# Interface edits in a minibinder against Drosophila RPAC2

The target was DNA-directed RNA polymerases I and III subunit RPAC2, from Drosophila melanogaster.

Target sequence: MGALAELAGDEKNGEGSRTFVFTNEGHTLGNALKTIIARYPEVDFCGYTIPHPTEQKLHFRIQSRRDRAIDILKRGLEDLEGLCDHTIVTFEKEMAEFNAMKVEN

Starting binder sequence: SYNDLEVEVSGGYAYIYLEFIDDYGTLYNMWSRVPYDEDDSLPAIVADTIAEALYDDMGVDYDIDAEQDGDDVYATIRH

Modelled complex:
């Protein structure tokens, strides 16, 4: 997990609405996480931006009237990790089978 | 600049998707579900939602003009 922080001054919006800052992350994490989190029934808003492209910081915002944004983020990251683990296992299995079939190149 | 706005109304909500790229290449992407009553102005709700999201996340007051043409909503986003 990369570096994660909350945007300064955001606490005035209650625990259901937060902007998180990920260091050294970009559109790939932003899109993947948004796709997962937007499907949650407790989520009313989910979006991201990269305000300063040269600094490689991803701003990711979640709003919910029912649950804490940090808990939703944790769930989203866990679900993303699970998807990635399954995909990696499937890919590694297929690569092993492919390499075993590939006698010489 | 570039924007791709999609709006769908279902089940008492307006579902708003926006991809916005400003003239400097900064990308903003959002999805939102907002309560929507048939007595409400859909373009007004969409414009307010986008303006608030851009201000909350980017700290910039954008001028948002939205208009509805049939089932479609279009927005012009100006700095």

All structures and outcomes here were computed predictions, and none was tested by experiment.

## The third strand and the helix

Trial 1 made the edits Y28L/A44E in the starting design, the initial baseline. Y28, on the binder's third strand, rested against target T49, while A44, in its helix, had no steady target contact. With Y28L/A44E installed, the binder was predicted to be superior, and it became the baseline. L28 still met target T49, and E44 made no lasting contact. Elsewhere, binder D57 moved its hydrogen bond from target T19 to T49, binder M58 reached target P51, and binder L27 let go of target H27 and T49. A small shift in seating may have helped, but neither edit could be credited alone.

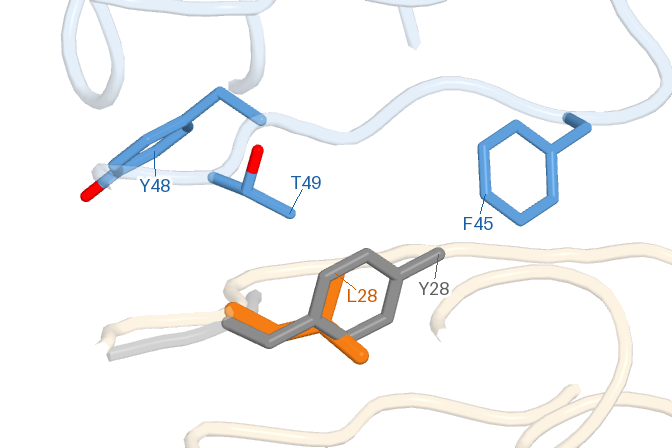
Y28L near target F45, Y48 and T49, with the old side chain gray, the new one orange and target residues blue. Dashes in these pictures mark polar contacts in a single prediction; a bond that most other predictions lack is treated as absent in the text.

Trial 2 introduced N29W/M30Q in the same strand. N29 hydrogen-bonded to target K34 and paired backbones with target Y48, while M30 lay against target F45. Per the prediction, N29W/M30Q appeared to compromise binding severely, and the baseline was kept. The variant could not be placed reliably on the target. The bulky tryptophan may have crowded the paired strands, or the polar glutamine may have suited F45 poorly.

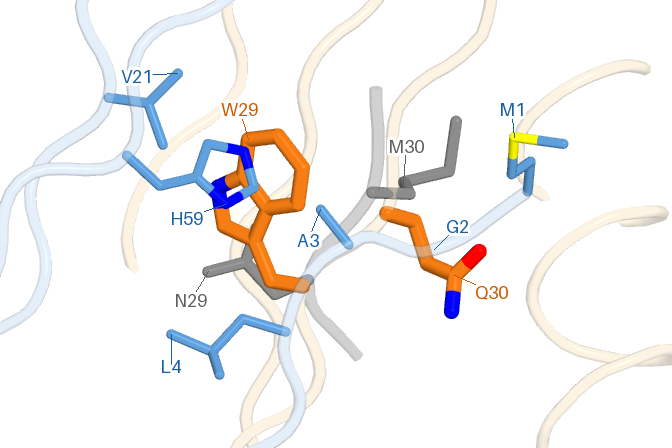
N29W/M30Q, with the old binder laid onto the new pose, near target M1, G2, A3, L4, V21 and H59.

Trial 3 made D57M in the helix, where the aspartate touched and hydrogen-bonded to target T49. The predicted binding verdict for D57M was a large improvement, and the edit joined the baseline. M57 nestled among target T19, F45, Y48, T49 and R61, and its backbone hydrogen-bonded to target H59. Binder D56 also came against target R61. A flexible, nonpolar side chain probably suited this partly aromatic surface better than a carboxylate, which is costly to remove from water.

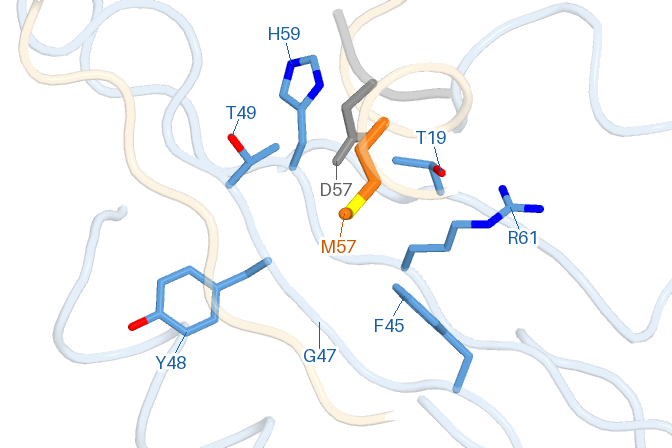
D57M among target T19, F45, G47, Y48, T49, H59 and R61.

## Around target D44 and R61

Trial 4 combined S32A/D56I. S32 hydrogen-bonded to the backbone of target D44 and touched target F45, while D56 formed a salt bridge with target R61. With S32A/D56I installed, the binder was predicted to be equivalent, so the baseline stood. A32 only grazed those two neighbors, and I56 leaned on R61 without the charge pairing. Binder T26 and L27 lost hydrogen bonds, but new packing, including binder M57 against target G47, may have compensated.

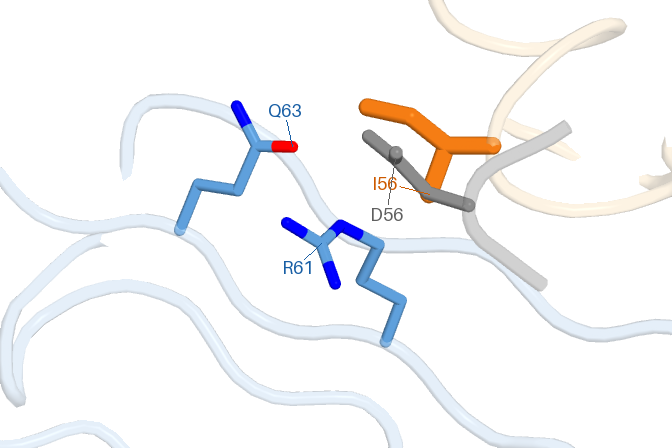
D56I beside target R61 and Q63.

Trial 5 tested D56I alone, again replacing the salt-bridge partner of target R61. In the prediction, D56I appeared neutral for binding, and it was not retained. I56 stayed against R61, and binder M57 again reached target G47. Nonpolar contact with the long arginine side chain seemed to serve about as well as the salt bridge.

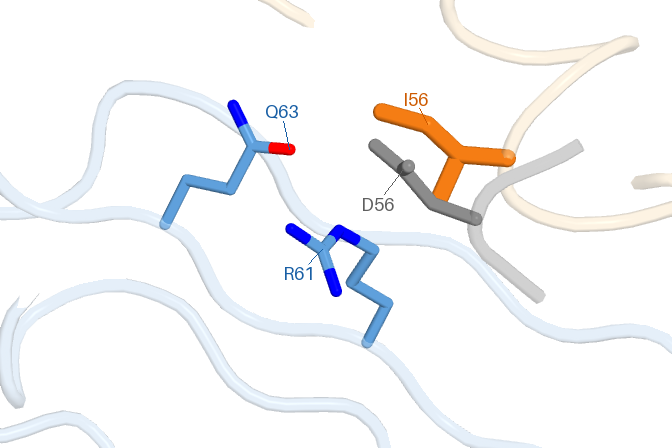
D56I with target R61 and Q63.

Trial 6 made R33N in the third strand. R33 paired backbones with target D44, formed a salt bridge with it and hydrogen-bonded to the backbone of target P41. The computed binding verdict for R33N was much worse, and the edit was dropped. No dependable bound arrangement emerged. Asparagine is short and neutral, so it probably could neither pair charges with D44 nor reach P41, leaving this end of the strand unanchored.

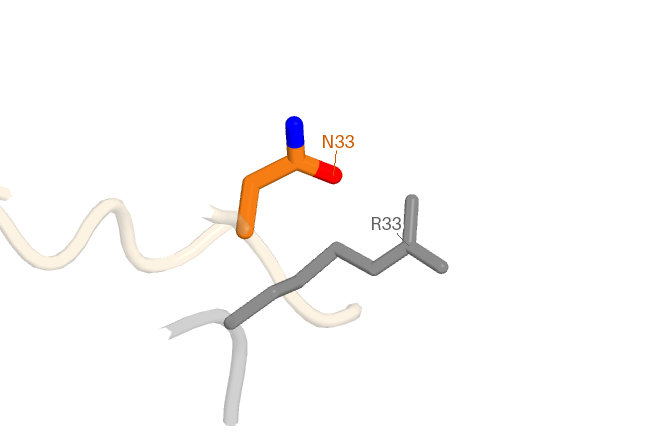
R33N, with the old binder laid onto the new pose and no target residue close enough to be drawn.

Trial 7 introduced W31D. The tryptophan touched target A38, V43 and D44, and its backbone paired with target C46. With W31D installed, the design was expected to bind about equally well, and the baseline kept W31. D31 preserved the backbone pairing and the A38 contact and formed a salt bridge with target K34. Binder E52 and D56 also gained salt bridges with target K12. These charge pairs may have offset the loss of the large ring.

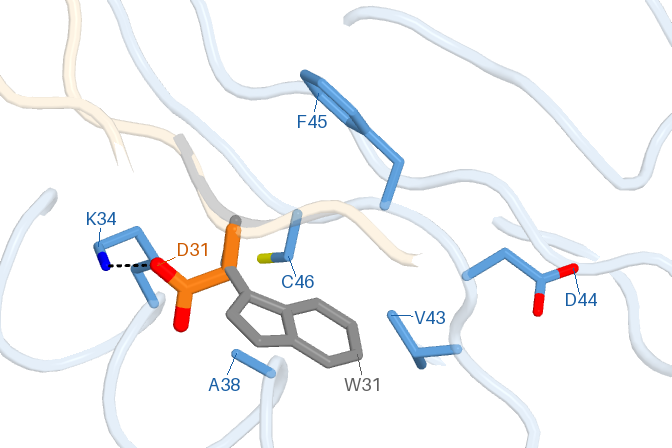
W31D among target K34, A38, V43, D44, F45 and C46.

## The flanks of the paired strand

Trial 8 combined D4S/L27E. D4, on the first strand, had no steady target contact, while L27 lay against target Y48 and paired backbones with target I50. Per the prediction, D4S/L27E appeared neutral, leaving the baseline unchanged. S4 made no lasting contact, and E27 kept the backbone bond while resting on I50 instead of Y48. The backbone at position 27 seemed to matter more than its side chain.

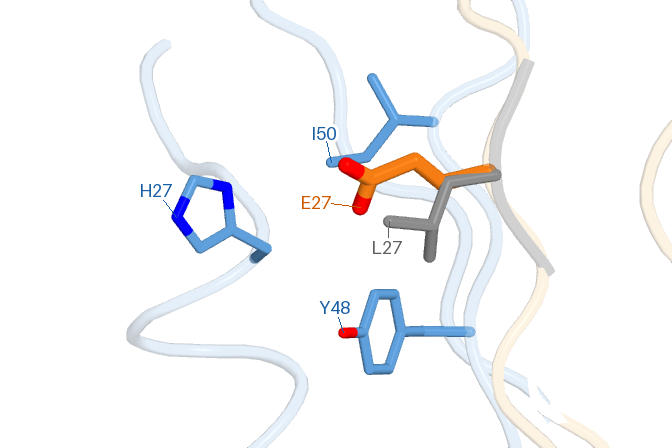
L27E near target H27, Y48 and I50.

Trial 9 made I21E/D56E. I21, on the second strand, had no regular partner on the target, and D56 held its salt bridge with target R61. The predicted binding verdict for I21E/D56E was no real change, and neither edit was kept. E21 found no partner either. E56 touched R61 without a salt bridge and gained a backbone hydrogen bond to target T19, but lay near the like charge of target D10. The gains and losses plausibly cancelled.

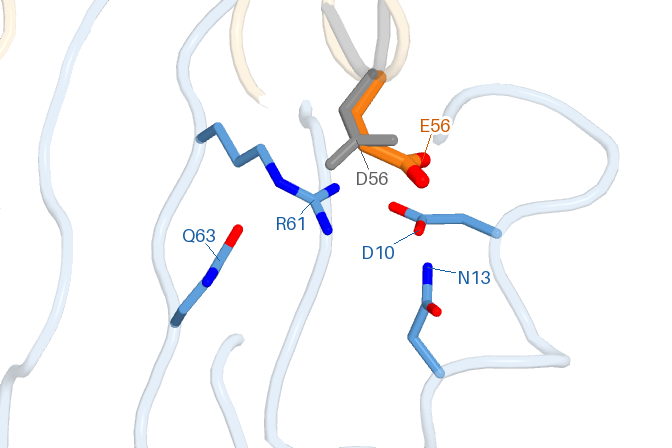
D56E near target D10, N13, R61 and Q63.

Trial 10 combined Y17D/D56I. Y17, on the second strand, only brushed target K34, while D56 paired with target R61. With Y17D/D56I installed, the binder was predicted to be slightly superior, and it became the baseline. D17 formed a salt bridge with K34, and I56 rested against R61. Because D56I alone had been neutral on the same baseline, the small gain probably came from placing an acid beside the target's lysine.

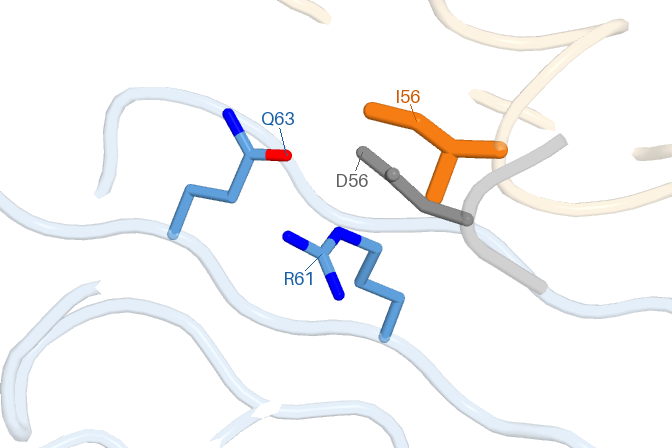
D56I next to target R61 and Q63.

Trial 11 tested L27E alone. In this baseline, L27 touched target H27 and Y48, and its backbone hydrogen-bonded to target T49. As modelled, L27E appeared neutral for binding and was not adopted. E27 kept H27 and the backbone bond but lost Y48, while binder N29 switched its hydrogen bond from target K34 to Y48. As in trial 8, the surviving backbone bond may have explained the tolerance.

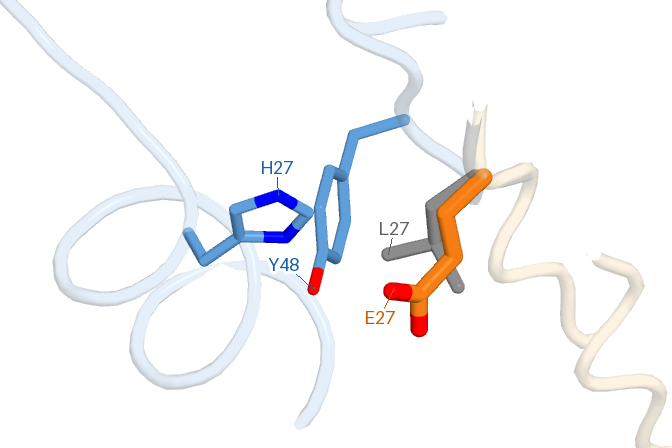
L27E beside target H27 and Y48.

## Across the target's sheet

Trial 12 made I56Y, replacing the isoleucine that lay against target R61. The computed binding verdict for I56Y was steady, so I56 remained. Y56 touched target D10 and R61, hydrogen-bonded to target N13 and made a backbone hydrogen bond to target T19. Binder M57, however, lost target G47, and contacts around binder L27 rearranged. The extra contacts apparently added little or were offset by these shifts.

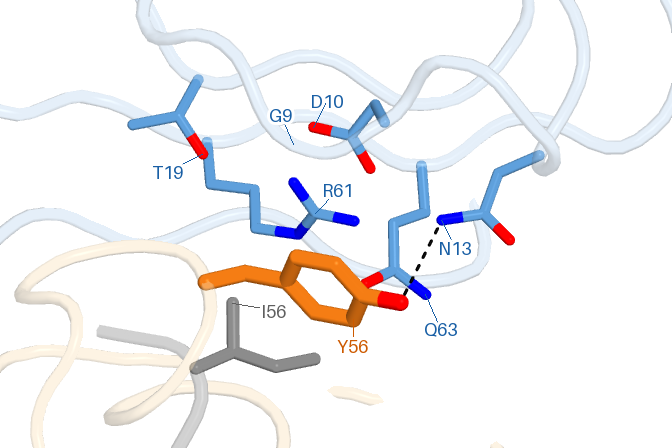
I56Y among target G9, D10, N13, T19, R61 and Q63.

Trial 13 introduced S10D/S32A. S10, on the first strand, lacked a steady target contact, and S32 hydrogen-bonded to the backbone of target D44. With S10D/S32A installed, the binder was predicted to be equivalent, and the baseline held. Binder D10 gained no partner, and A32 only skimmed target D44 and F45. The serine's hydrogen bond seemed dispensable, perhaps because the neighboring backbone pairs already held the strand.

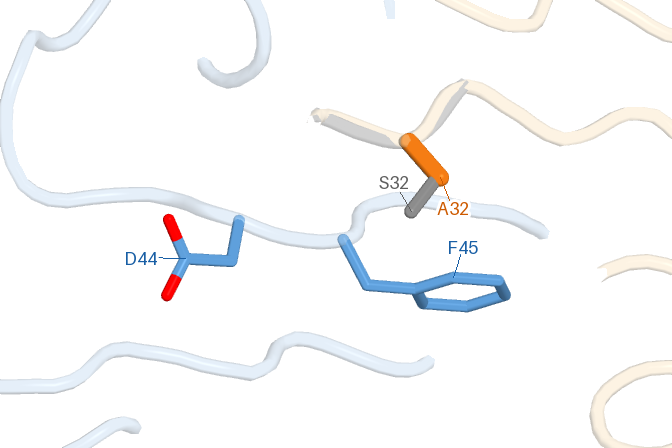
S32A beside target D44 and F45.

Trial 14 combined L28F/S32A. L28 made only glancing contact with target Y48 and T49, and S32 had its bond to target D44. Per the prediction, L28F/S32A appeared neutral and was set aside. F28 and A32 both touched the target only lightly, while binder N29 traded target K34 for a hydrogen bond to Y48 and binder M57 lost target T49. The larger ring apparently found no pocket to fill.

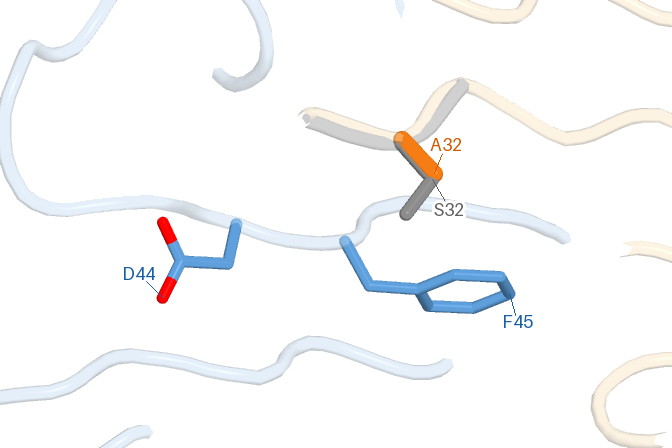
S32A with target D44 and F45.

Trial 15 made S32A/I56E, replacing the serine bonded to target D44 and the isoleucine against target R61. The predicted binding verdict for S32A/I56E was unchanged, and so was the baseline. A32 again made scant contact, while E56 touched R61 and formed a salt bridge with it. This supported the inference that a charge pair at position 56 offered no clear advantage over nonpolar contact.

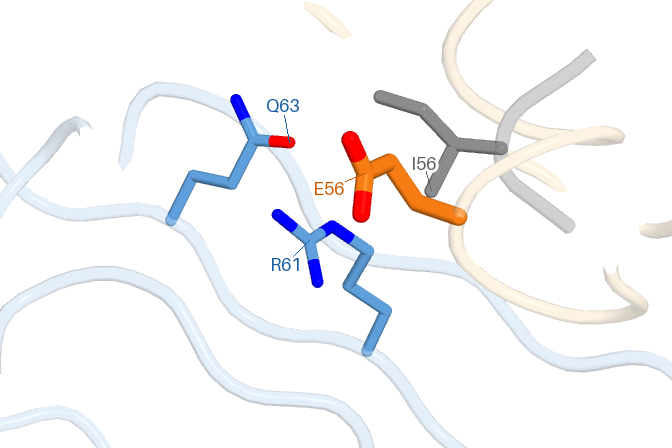
I56E beside target R61 and Q63.

## The interface as a whole

The best design was that of trial 10, carrying Y17D/Y28L/A44E/D56I/D57M. It was predicted to bind far better than the start, with a confidently modelled interface.

Final binder sequence: SYNDLEVEVSGGYAYIDLEFIDDYGTLLNMWSRVPYDEDDSLPEIVADTIAEALYIMMGVDYDIDAEQDGDDVYATIRH

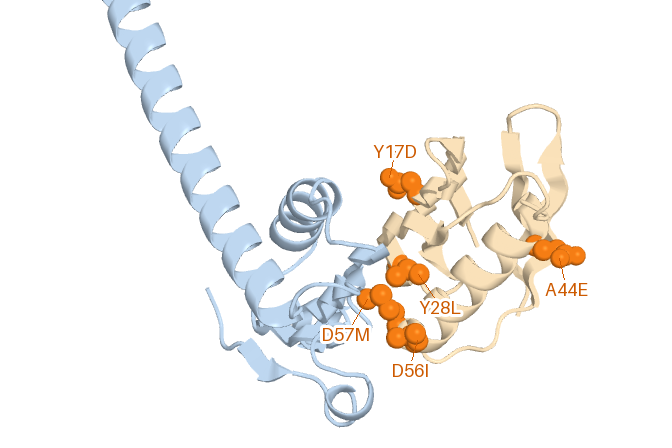
The whole final complex, with the target pale blue, the binder pale orange and side chains that differ from the start as orange spheres.

The predictions favored a binder strand whose backbone at positions 29, 31 and 33 paired with target Y48, C46 and D44. Along it, they favored the long, positive R33 beside target D44 and P41, and the compact, polar N29 together with the nonpolar M30 against target F45. In the helix, the clearest preference was for a flexible, hydrophobic methionine at position 57, lying over target F45, Y48 and T49. An acid at binder position 17, facing target K34, seemed to add a little.

The predictions tolerated acidic, aliphatic or aromatic residues at binder position 56, all of which touched target R61, and they accepted the alternatives tried at positions 27, 31 and 32. Binder L28 and E44 were favored as a pair, with no separate credit to either. The choices to avoid, by these predictions, were aspartate at position 57, the replacement of R33 by asparagine, and the combined edit N29W/M30Q in the middle of the paired strand.